Q: The target is the bacterial polar-differentiation response regulator DivK.

Target sequence: MSDNYTPYALVADDDVIIRMDAVDILETAGFRVKEASNVEEALELLESDADRFQLLFTDVQMPPSELTGFDLAHKCSKNWPHISILIASGMMLPGENDLPDGAVFVRKPFSAKVVYDHLQVILPDGKKPEPLKTMAS

Starting antibody Fv, with heavy (H:) and light (L:) chains each numbered sequentially: VH: QVQLVQSGAEVKKPGASVKVSCKASGYTFTNYFINWVRQAPGQGLEWMGDIYPGDGKTQYDKKFQGRVTMTRDTSISTAYMELSRLRSDDTAVYYCARGTNKFLPIRAFHVWGQGTTVTVSS VL: DIQMTQSPSFLSASVGDRVTITCRASQGINKKFAWYQQKPEKAPKRLIYAAFILQSGVPSRFSGSGSGTEFTLTISSLQPEDFATYYCQQDYSHPYTFGQGTKLEIK

In silico complex, binder last:
Amino acid sequence: MSDNYTPYALVADDDVIIRMDAVDILETAGFRVKEASNVEEALELLESDADRFQLLFTDVQMPPSELTGFDLAHKCSKNWPHISILIASGMMLPGENDLPDGAVFVRKPFSAKVVYDHLQVILPDGKKPEPLKTMAS
Amino acid sequence: QVQLVQSGAEVKKPGASVKVSCKASGYTFTNYFINWVRQAPGQGLEWMGDIYPGDGKTQYDKKFQGRVTMTRDTSISTAYMELSRLRSDDTAVYYCARGTNKFLPIRAFHVWGQGTTVTVSS
Amino acid sequence: DIQMTQSPSFLSASVGDRVTITCRASQGINKKFAWYQQKPEKAPKRLIYAAFILQSGVPSRFSGSGSGTEFTLTISSLQPEDFATYYCQQDYSHPYTFGQGTKLEIK
């Protein structure tokens, strides 16, 4: 029996291997996943279908784009406030004004457990796919 | 830049009312709860209530029910807290504070106003 | 109403010390919980929310843990600027109650 709620997540990362890992993690949690390799592609997807997305999972640095995942997160928070935001950061820790309110970050490399623990607190219970809800113990 | 700027200090006599304003800037005012918290001299923080500016709905702590009114004016992005029938133990600093937007589950307060000192003395 | 009880009420410590402050909720609140720092004559500053999420811009020496009814703030190596009063708060249900505070003073 499939779950009755399968929201979309958007993964934005220019690294194919890290992006695939993030997709696998989120699909296991019950999301349908769309991929973007840069900020502009992610914005295009959001602008066309934002109502279906409940989660943005974005990297910070996505060359060759001049925009960063922080820029993407701020625009997402302003334009589509229903979307929860998770940011992956390698060596760069976010400063005081880098994240929009309610967005959280995870260090790279990230595990599935770390991702799921953050998802439990940034998604409303009514906006969690059933597999993610059952992971909460 | 997200900011909450409050009206200036007030000196009141017992039995009077006070109305404190909280002007928001740098974000979509109607999407975020505004909370009111007070702190008496040398004491801890006390939540008084909140308002959702999008629809004007309020929740008050039972301690203040019947004496407090929280309102907003969306045209000037300003929230108000009015406390009536003031007593000397209402002497405190009054803060407005904002959490994350309504659509997200976190309600704890990230952005705070600078505080408004209300002194009630005869 | 959910009561939040902090322990200790006063704490005296030296620069470099590891400090732990606890807060107990009178009922289960999941991870709907935050820590604030307040310095004299200033508004509180949110340090940690959702029990374990560090607010951006807050030094990594601050950490939070806990779920359900018991929550802990840890400062791994105390700095001079950390001497302040610390408050816990639940954001699980109205009214969003605070603990009574923990005043951290220099020894």

A: All structures and effects described here are computed predictions, not measurements.

Q: Design 1 combines H:p.Tyr52Asn in CDR-H2 with L:p.Phe33Leu in CDR-L1. What happens?

A: Neither original residue makes steady contact with DivK. The design scores above the start and becomes the reference. The replacements make no steady contact either, leaving the gain unexplained.

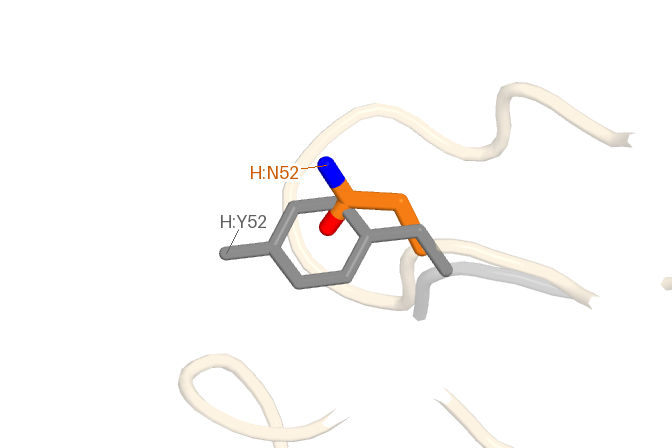
H:p.Tyr52Asn, old side chain gray and new orange, with no target residue (blue in other close-ups) near enough to draw. Throughout, dashed lines are the polar contacts of just the one model drawn; the description keeps to bonds found in a majority of the models.

Q: What about design 2, H:p.His110Lys with L:p.Phe52Ser?

A: H:His110 in CDR-H3 hydrogen-bonds to target Asp101, while L:Phe52 in CDR-L2 rests against target Asp117, His118 and Val121. The pair scores far below the reference and is dropped. Lysine forms a salt bridge with target Asp101, but serine loses the helix contacts. That lost packing may dominate, although neither mutation is isolated.

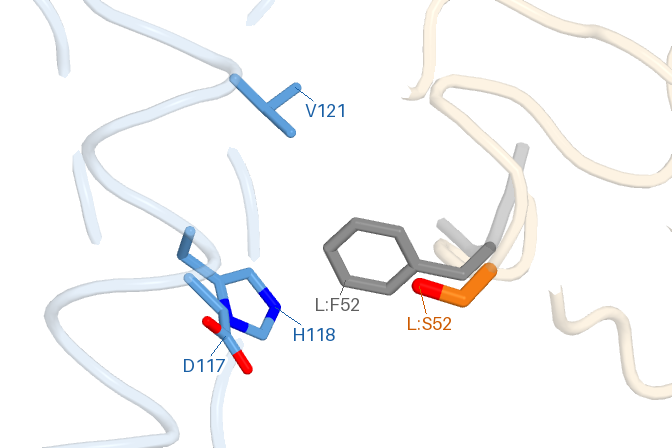
L:p.Phe52Ser with target Asp117, His118 and Val121.

Q: Design 3 changes CDR-H3 through H:p.Asn101Asp and H:p.Phe103Tyr. How does it fare?

A: H:Asn101 touches target Pro81 and hydrogen-bonds to its backbone; H:Phe103 lies against target Pro81 and His82. The combination is predicted to be severely damaging and is discarded. No reliable binding arrangement emerges. Aspartate's side chain cannot donate a hydrogen bond as asparagine's does, which may contribute.

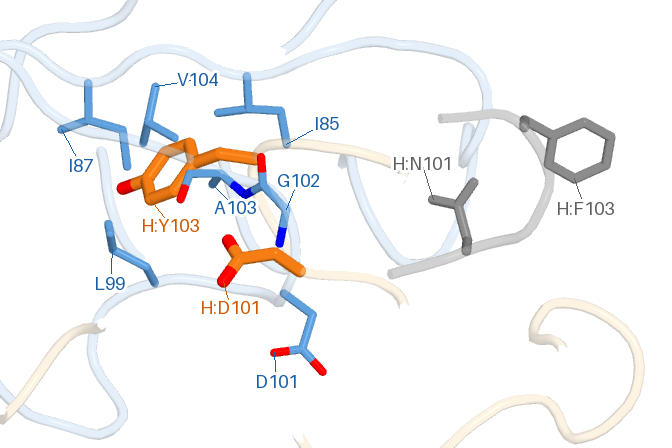
H:p.Asn101Asp and H:p.Phe103Tyr overlaid on the reference pose, with target residues including Ile85, Asp101 and Val104.

Q: And design 4, H:p.Leu104Glu alone?

A: This CDR-H3 leucine only grazes target Pro81, His82, Ile83, Ser84, Ile122 and Pro124. The design scores far below the reference, so leucine stays. The antibody can no longer be placed confidently, perhaps because these partly nonpolar surroundings accommodate a charge poorly.

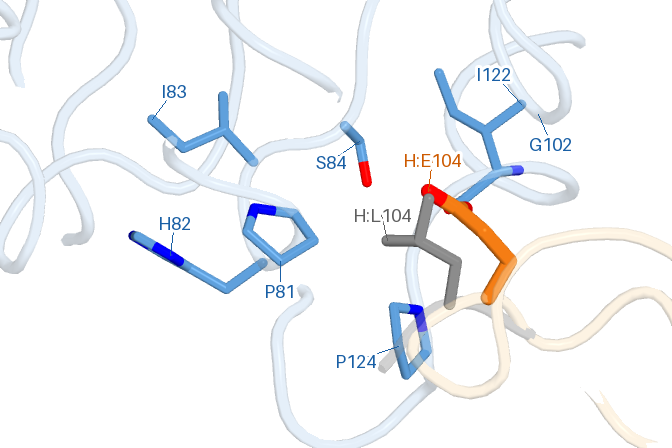
H:p.Leu104Glu with target residues including Pro81, Ser84, Ile122 and Pro124.

Q: Design 5 brings together H:p.Tyr32Thr, H:p.Leu104Ile, L:p.Lys31Val and L:p.Phe52Leu. What follows?

A: H:Tyr32 in CDR-H1 brushes target Ser77, H:Leu104 has its glancing contacts, and L:Phe52 covers target Asp117, His118 and Val121. L:Lys31 in CDR-L1 has no steady partner in this reference. The set is predicted to be strongly damaging and is not kept. Its pose is uncertain, and no single mutation can be blamed.

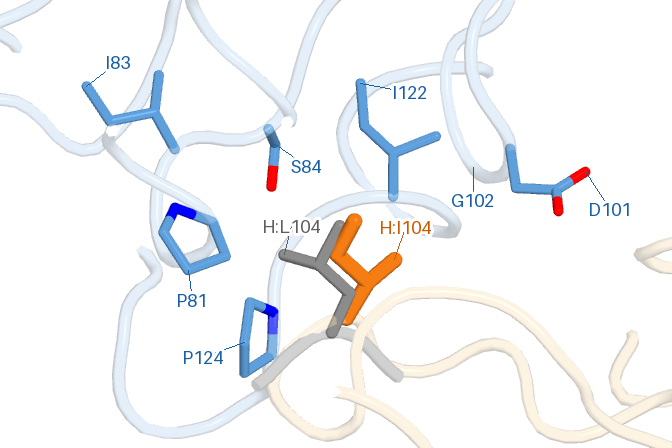
H:p.Leu104Ile overlaid on the reference pose, with target residues including Pro81, Ser84 and Ile122.

Q: How about design 6, with H:p.Pro53Leu, H:p.Gly54Asp, H:p.His110Ile and L:p.Asn30Ser?

A: Only H:His110 has a steady contact, its hydrogen bond to target Asp101; the others sit in CDR-H2 and CDR-L1. This design scores above the reference and replaces it, carrying all four mutations forward. H:Ile110 now packs against target Asp101. The hydrogen bond appears dispensable, but the contacts do not reveal which mutation helps.

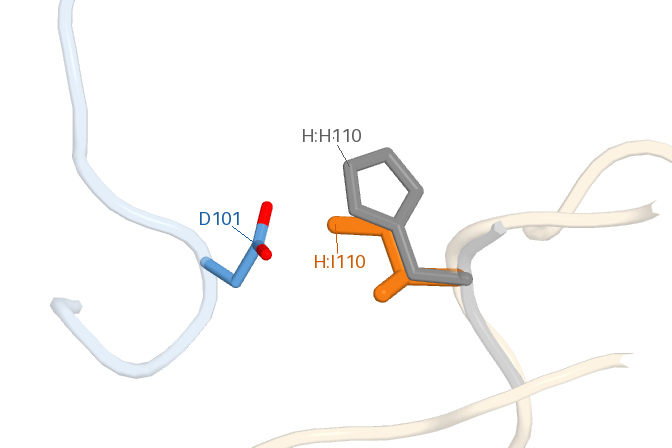
H:p.His110Ile with target Asp101.

Q: Design 7 pairs H:p.Phe33Tyr in CDR-H1 with L:p.His94Tyr in CDR-L3. What is the effect?

A: Neither original residue steadily engages DivK. The pair is predicted to be tolerated, scoring about level, and the reference stays. Neither tyrosine finds a lasting target partner, which probably explains the similarity.

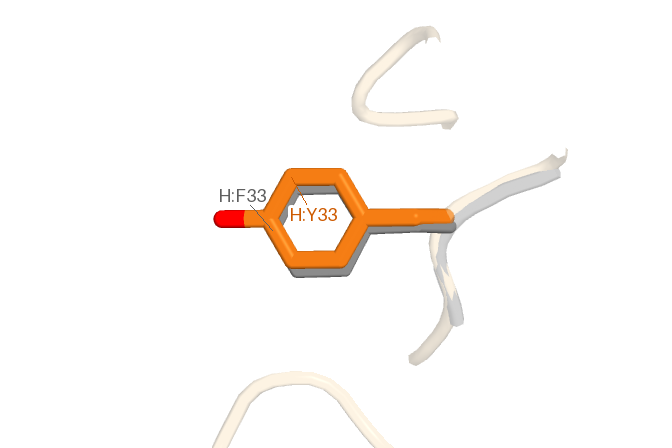
H:p.Phe33Tyr, with no target residue close enough to draw.

Q: What do H:p.Leu104Thr and L:p.Leu54Gly do in design 8?

A: H:Leu104 lightly touches target Pro81, His82, Ser84 and Ile122, while L:Leu54 in CDR-L2 skims target Leu93 and Phe105. The design scores below the reference and is set aside. Neither replacement holds a steady contact. H:Tyr32 gains a hydrogen bond to target Asp101, but H:Asn101 loses target Pro81 and H:Ile110 loses target Asp101. One or both leucines may help position the loops.

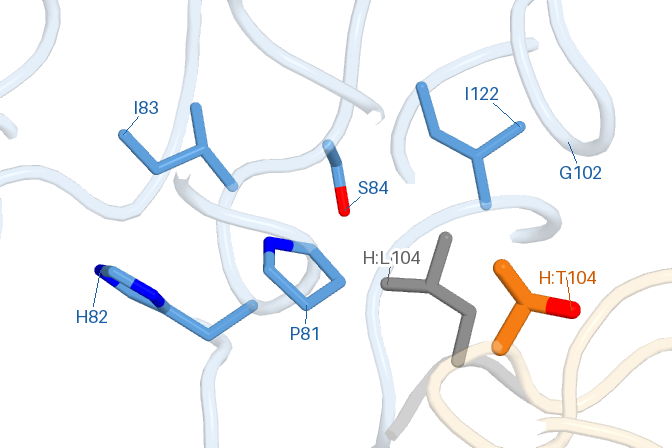
H:p.Leu104Thr with target residues including Pro81, His82, Ser84 and Ile122.

Q: And design 9, H:p.Thr30Lys with H:p.Pro105Val?

A: H:Thr30 in CDR-H1 lacks steady target contact, whereas H:Pro105 in CDR-H3 nestles against target Ile122, Leu123 and Pro124. The pair is predicted to be damaging and is dropped. Valine keeps those contacts, but L:Ser56 loses its hydrogen bond to the backbone of target Glu96. Proline's rigidity may matter, though its effect is not isolated.

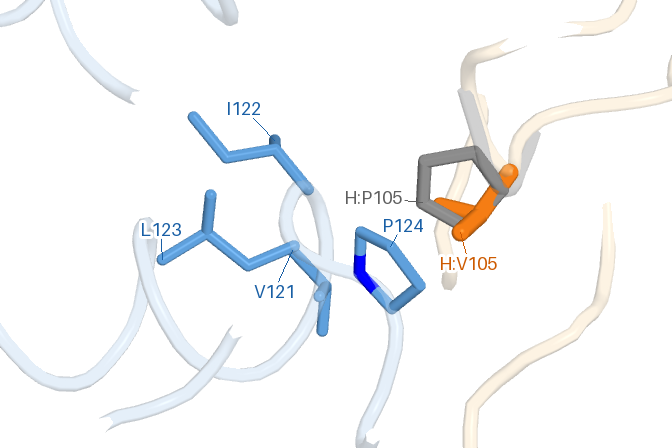
H:p.Pro105Val with target Val121, Ile122, Leu123 and Pro124.

Q: Design 10 takes H:p.Phe33Tyr by itself. How does it compare?

A: The phenylalanine has no steady target partner. The design scores about the same as the reference, which is retained. The added hydroxyl gains no lasting contact, so either ring seems acceptable.

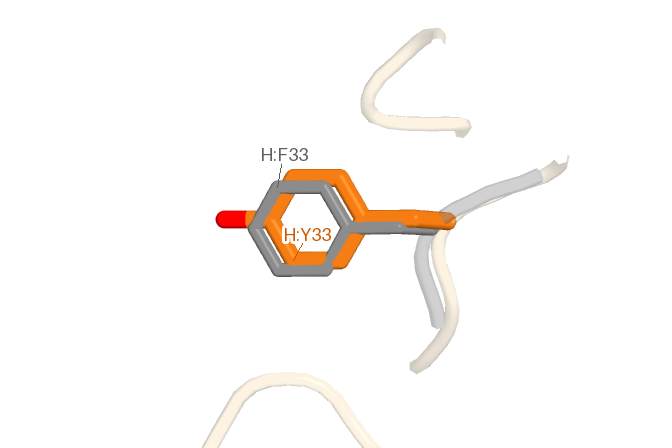
H:p.Phe33Tyr, with no target residue within drawing range.

Q: What comes of design 11, H:p.Thr100Leu with L:p.Ile53Glu?

A: H:Thr100 in CDR-H3 touches target Gly102, and L:Ile53 in CDR-L2 sits against target Val104 and His118. The result scores far below the reference and is discarded. Leucine adds contact with target Asp101; glutamate keeps isoleucine's partners, reaches target Val121 and hydrogen-bonds to target His118. However, L:Tyr49 loses target Ala103 and Val104, and L:Ser56 loses target Pro94. Placing a charge between valines may cost more than the hydrogen bond returns.

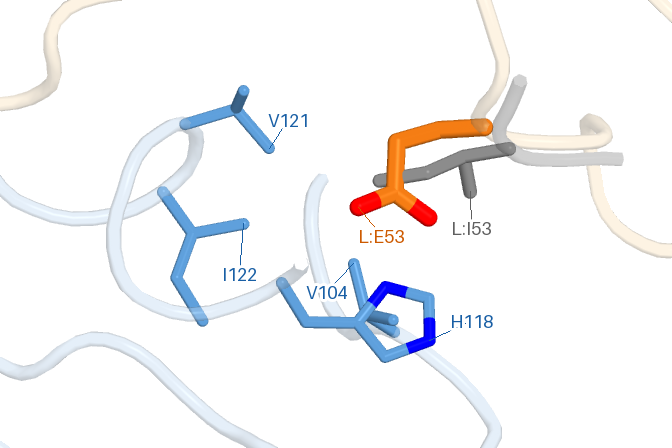
L:p.Ile53Glu with target Val104, His118, Val121 and Ile122.

Q: Design 12 makes the framework mutation L:p.Tyr49Pro. What happens?

A: The tyrosine hydrogen-bonds to the backbone of target Ala103 and leans on target Val104. The mutation is predicted to be advantageous, giving a new reference. Proline has no steady target contact, and L:Ser56 loses its bond to the backbone of target Glu96, but L:Leu54 and L:Ser56 now pack against target Phe105. Proline plausibly lets the adjoining CDR-L2 settle against that strand.

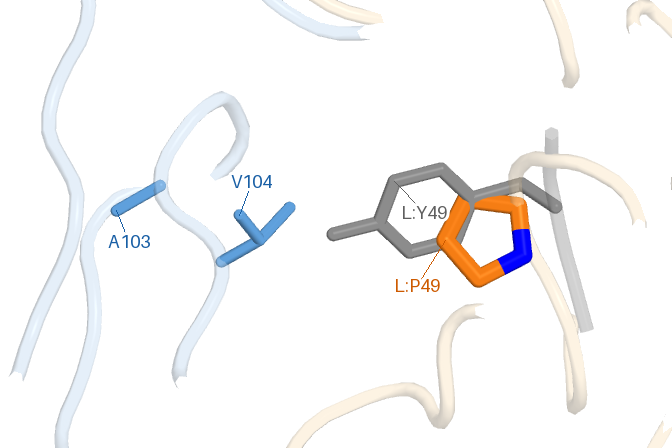
L:p.Tyr49Pro with target Ala103 and Val104.

Q: How does design 13 fare, with H:p.Ile110Ser, L:p.Lys31Gln, L:p.Ala50Trp and L:p.Phe52Ser?

A: H:Ile110 contacts target Asp101. All three light-chain residues meet target Val121, with L:Phe52 also covering target Asp117 and His118. The design scores far below the reference and is not kept. It has no dependable pose. Tryptophan might crowd the helix while serine removes aromatic packing, but the effects cannot be separated.

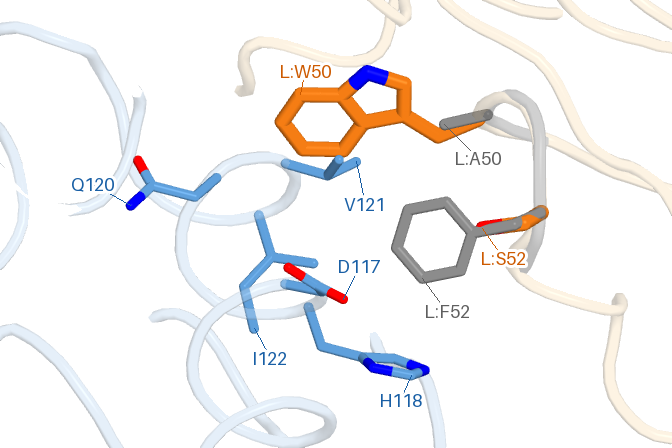
L:p.Ala50Trp and L:p.Phe52Ser overlaid on the reference pose, with target residues including Asp117, His118 and Val121.

Q: And design 14, H:p.Arg98Tyr with H:p.Asn101Val?

A: In CDR-H3, H:Arg98 forms a salt bridge with target Asp101, and H:Asn101 hydrogen-bonds to the backbone of target Pro81. The pair is predicted to be severely damaging, so the reference stands. The placement is uncertain, possibly because tyrosine lacks the charge and valine the hydrogen-bonding side chain.

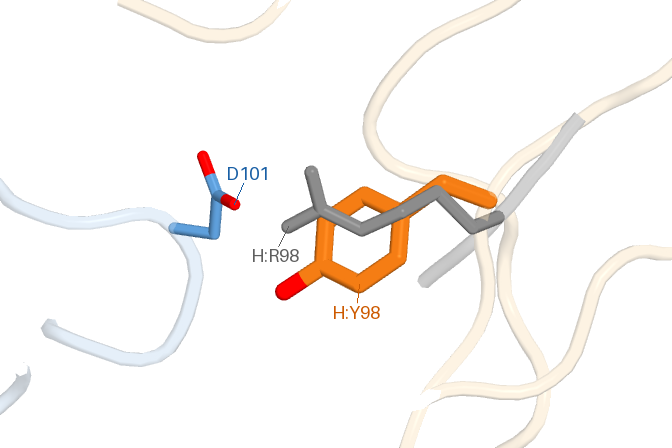
H:p.Arg98Tyr overlaid on the reference pose, with target Asp101.

Q: Which design is best overall?

A: Design 12, which scores far above the start and has a confidently predicted interface. It carries H:p.Tyr52Asn, H:p.Pro53Leu, H:p.Gly54Asp, H:p.His110Ile, L:p.Asn30Ser, L:p.Phe33Leu and L:p.Tyr49Pro.

Final sequence: VH: QVQLVQSGAEVKKPGASVKVSCKASGYTFTNYFINWVRQAPGQGLEWMGDINLDDGKTQYDKKFQGRVTMTRDTSISTAYMELSRLRSDDTAVYYCARGTNKFLPIRAFIVWGQGTTVTVSS VL: DIQMTQSPSFLSASVGDRVTITCRASQGISKKLAWYQQKPEKAPKRLIPAAFILQSGVPSRFSGSGSGTEFTLTISSLQPEDFATYYCQQDYSHPYTFGQGTKLEIK

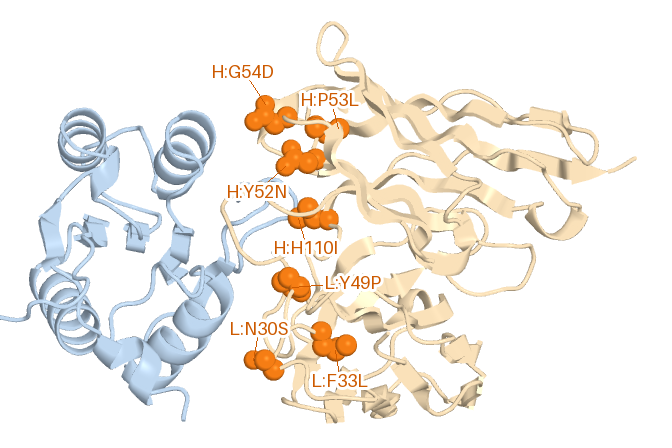
The final complex, target pale blue and binder pale orange, with side chains that differ from the start as orange spheres.

Q: What does DivK want from a binder?

A: The predictions favor an interface built mainly on CDR-H3 and CDR-L2, though most preferences are inferred from combined mutations. In CDR-H3, they favor positive H:Arg98 at target Asp101 with H:Ile110 alongside, the hydrogen-bond donor H:Asn101 and aromatic H:Phe103 at target Pro81, nonpolar H:Leu104, and rigid H:Pro105 against target Ile122 to Pro124.

In CDR-L2, they favor small L:Ala50, aromatic L:Phe52 and nonpolar L:Ile53 around target Val121, with framework L:Pro49 apparently helping L:Leu54 and L:Ser56 reach target Phe105.

They argue against glutamate in place of H:Leu104 and, less directly, against acidic replacements for H:Asn101 or L:Ile53 and against shrinking L:Phe52. An added hydrogen bond or salt bridge does not ensure stronger predicted binding when packing is lost elsewhere.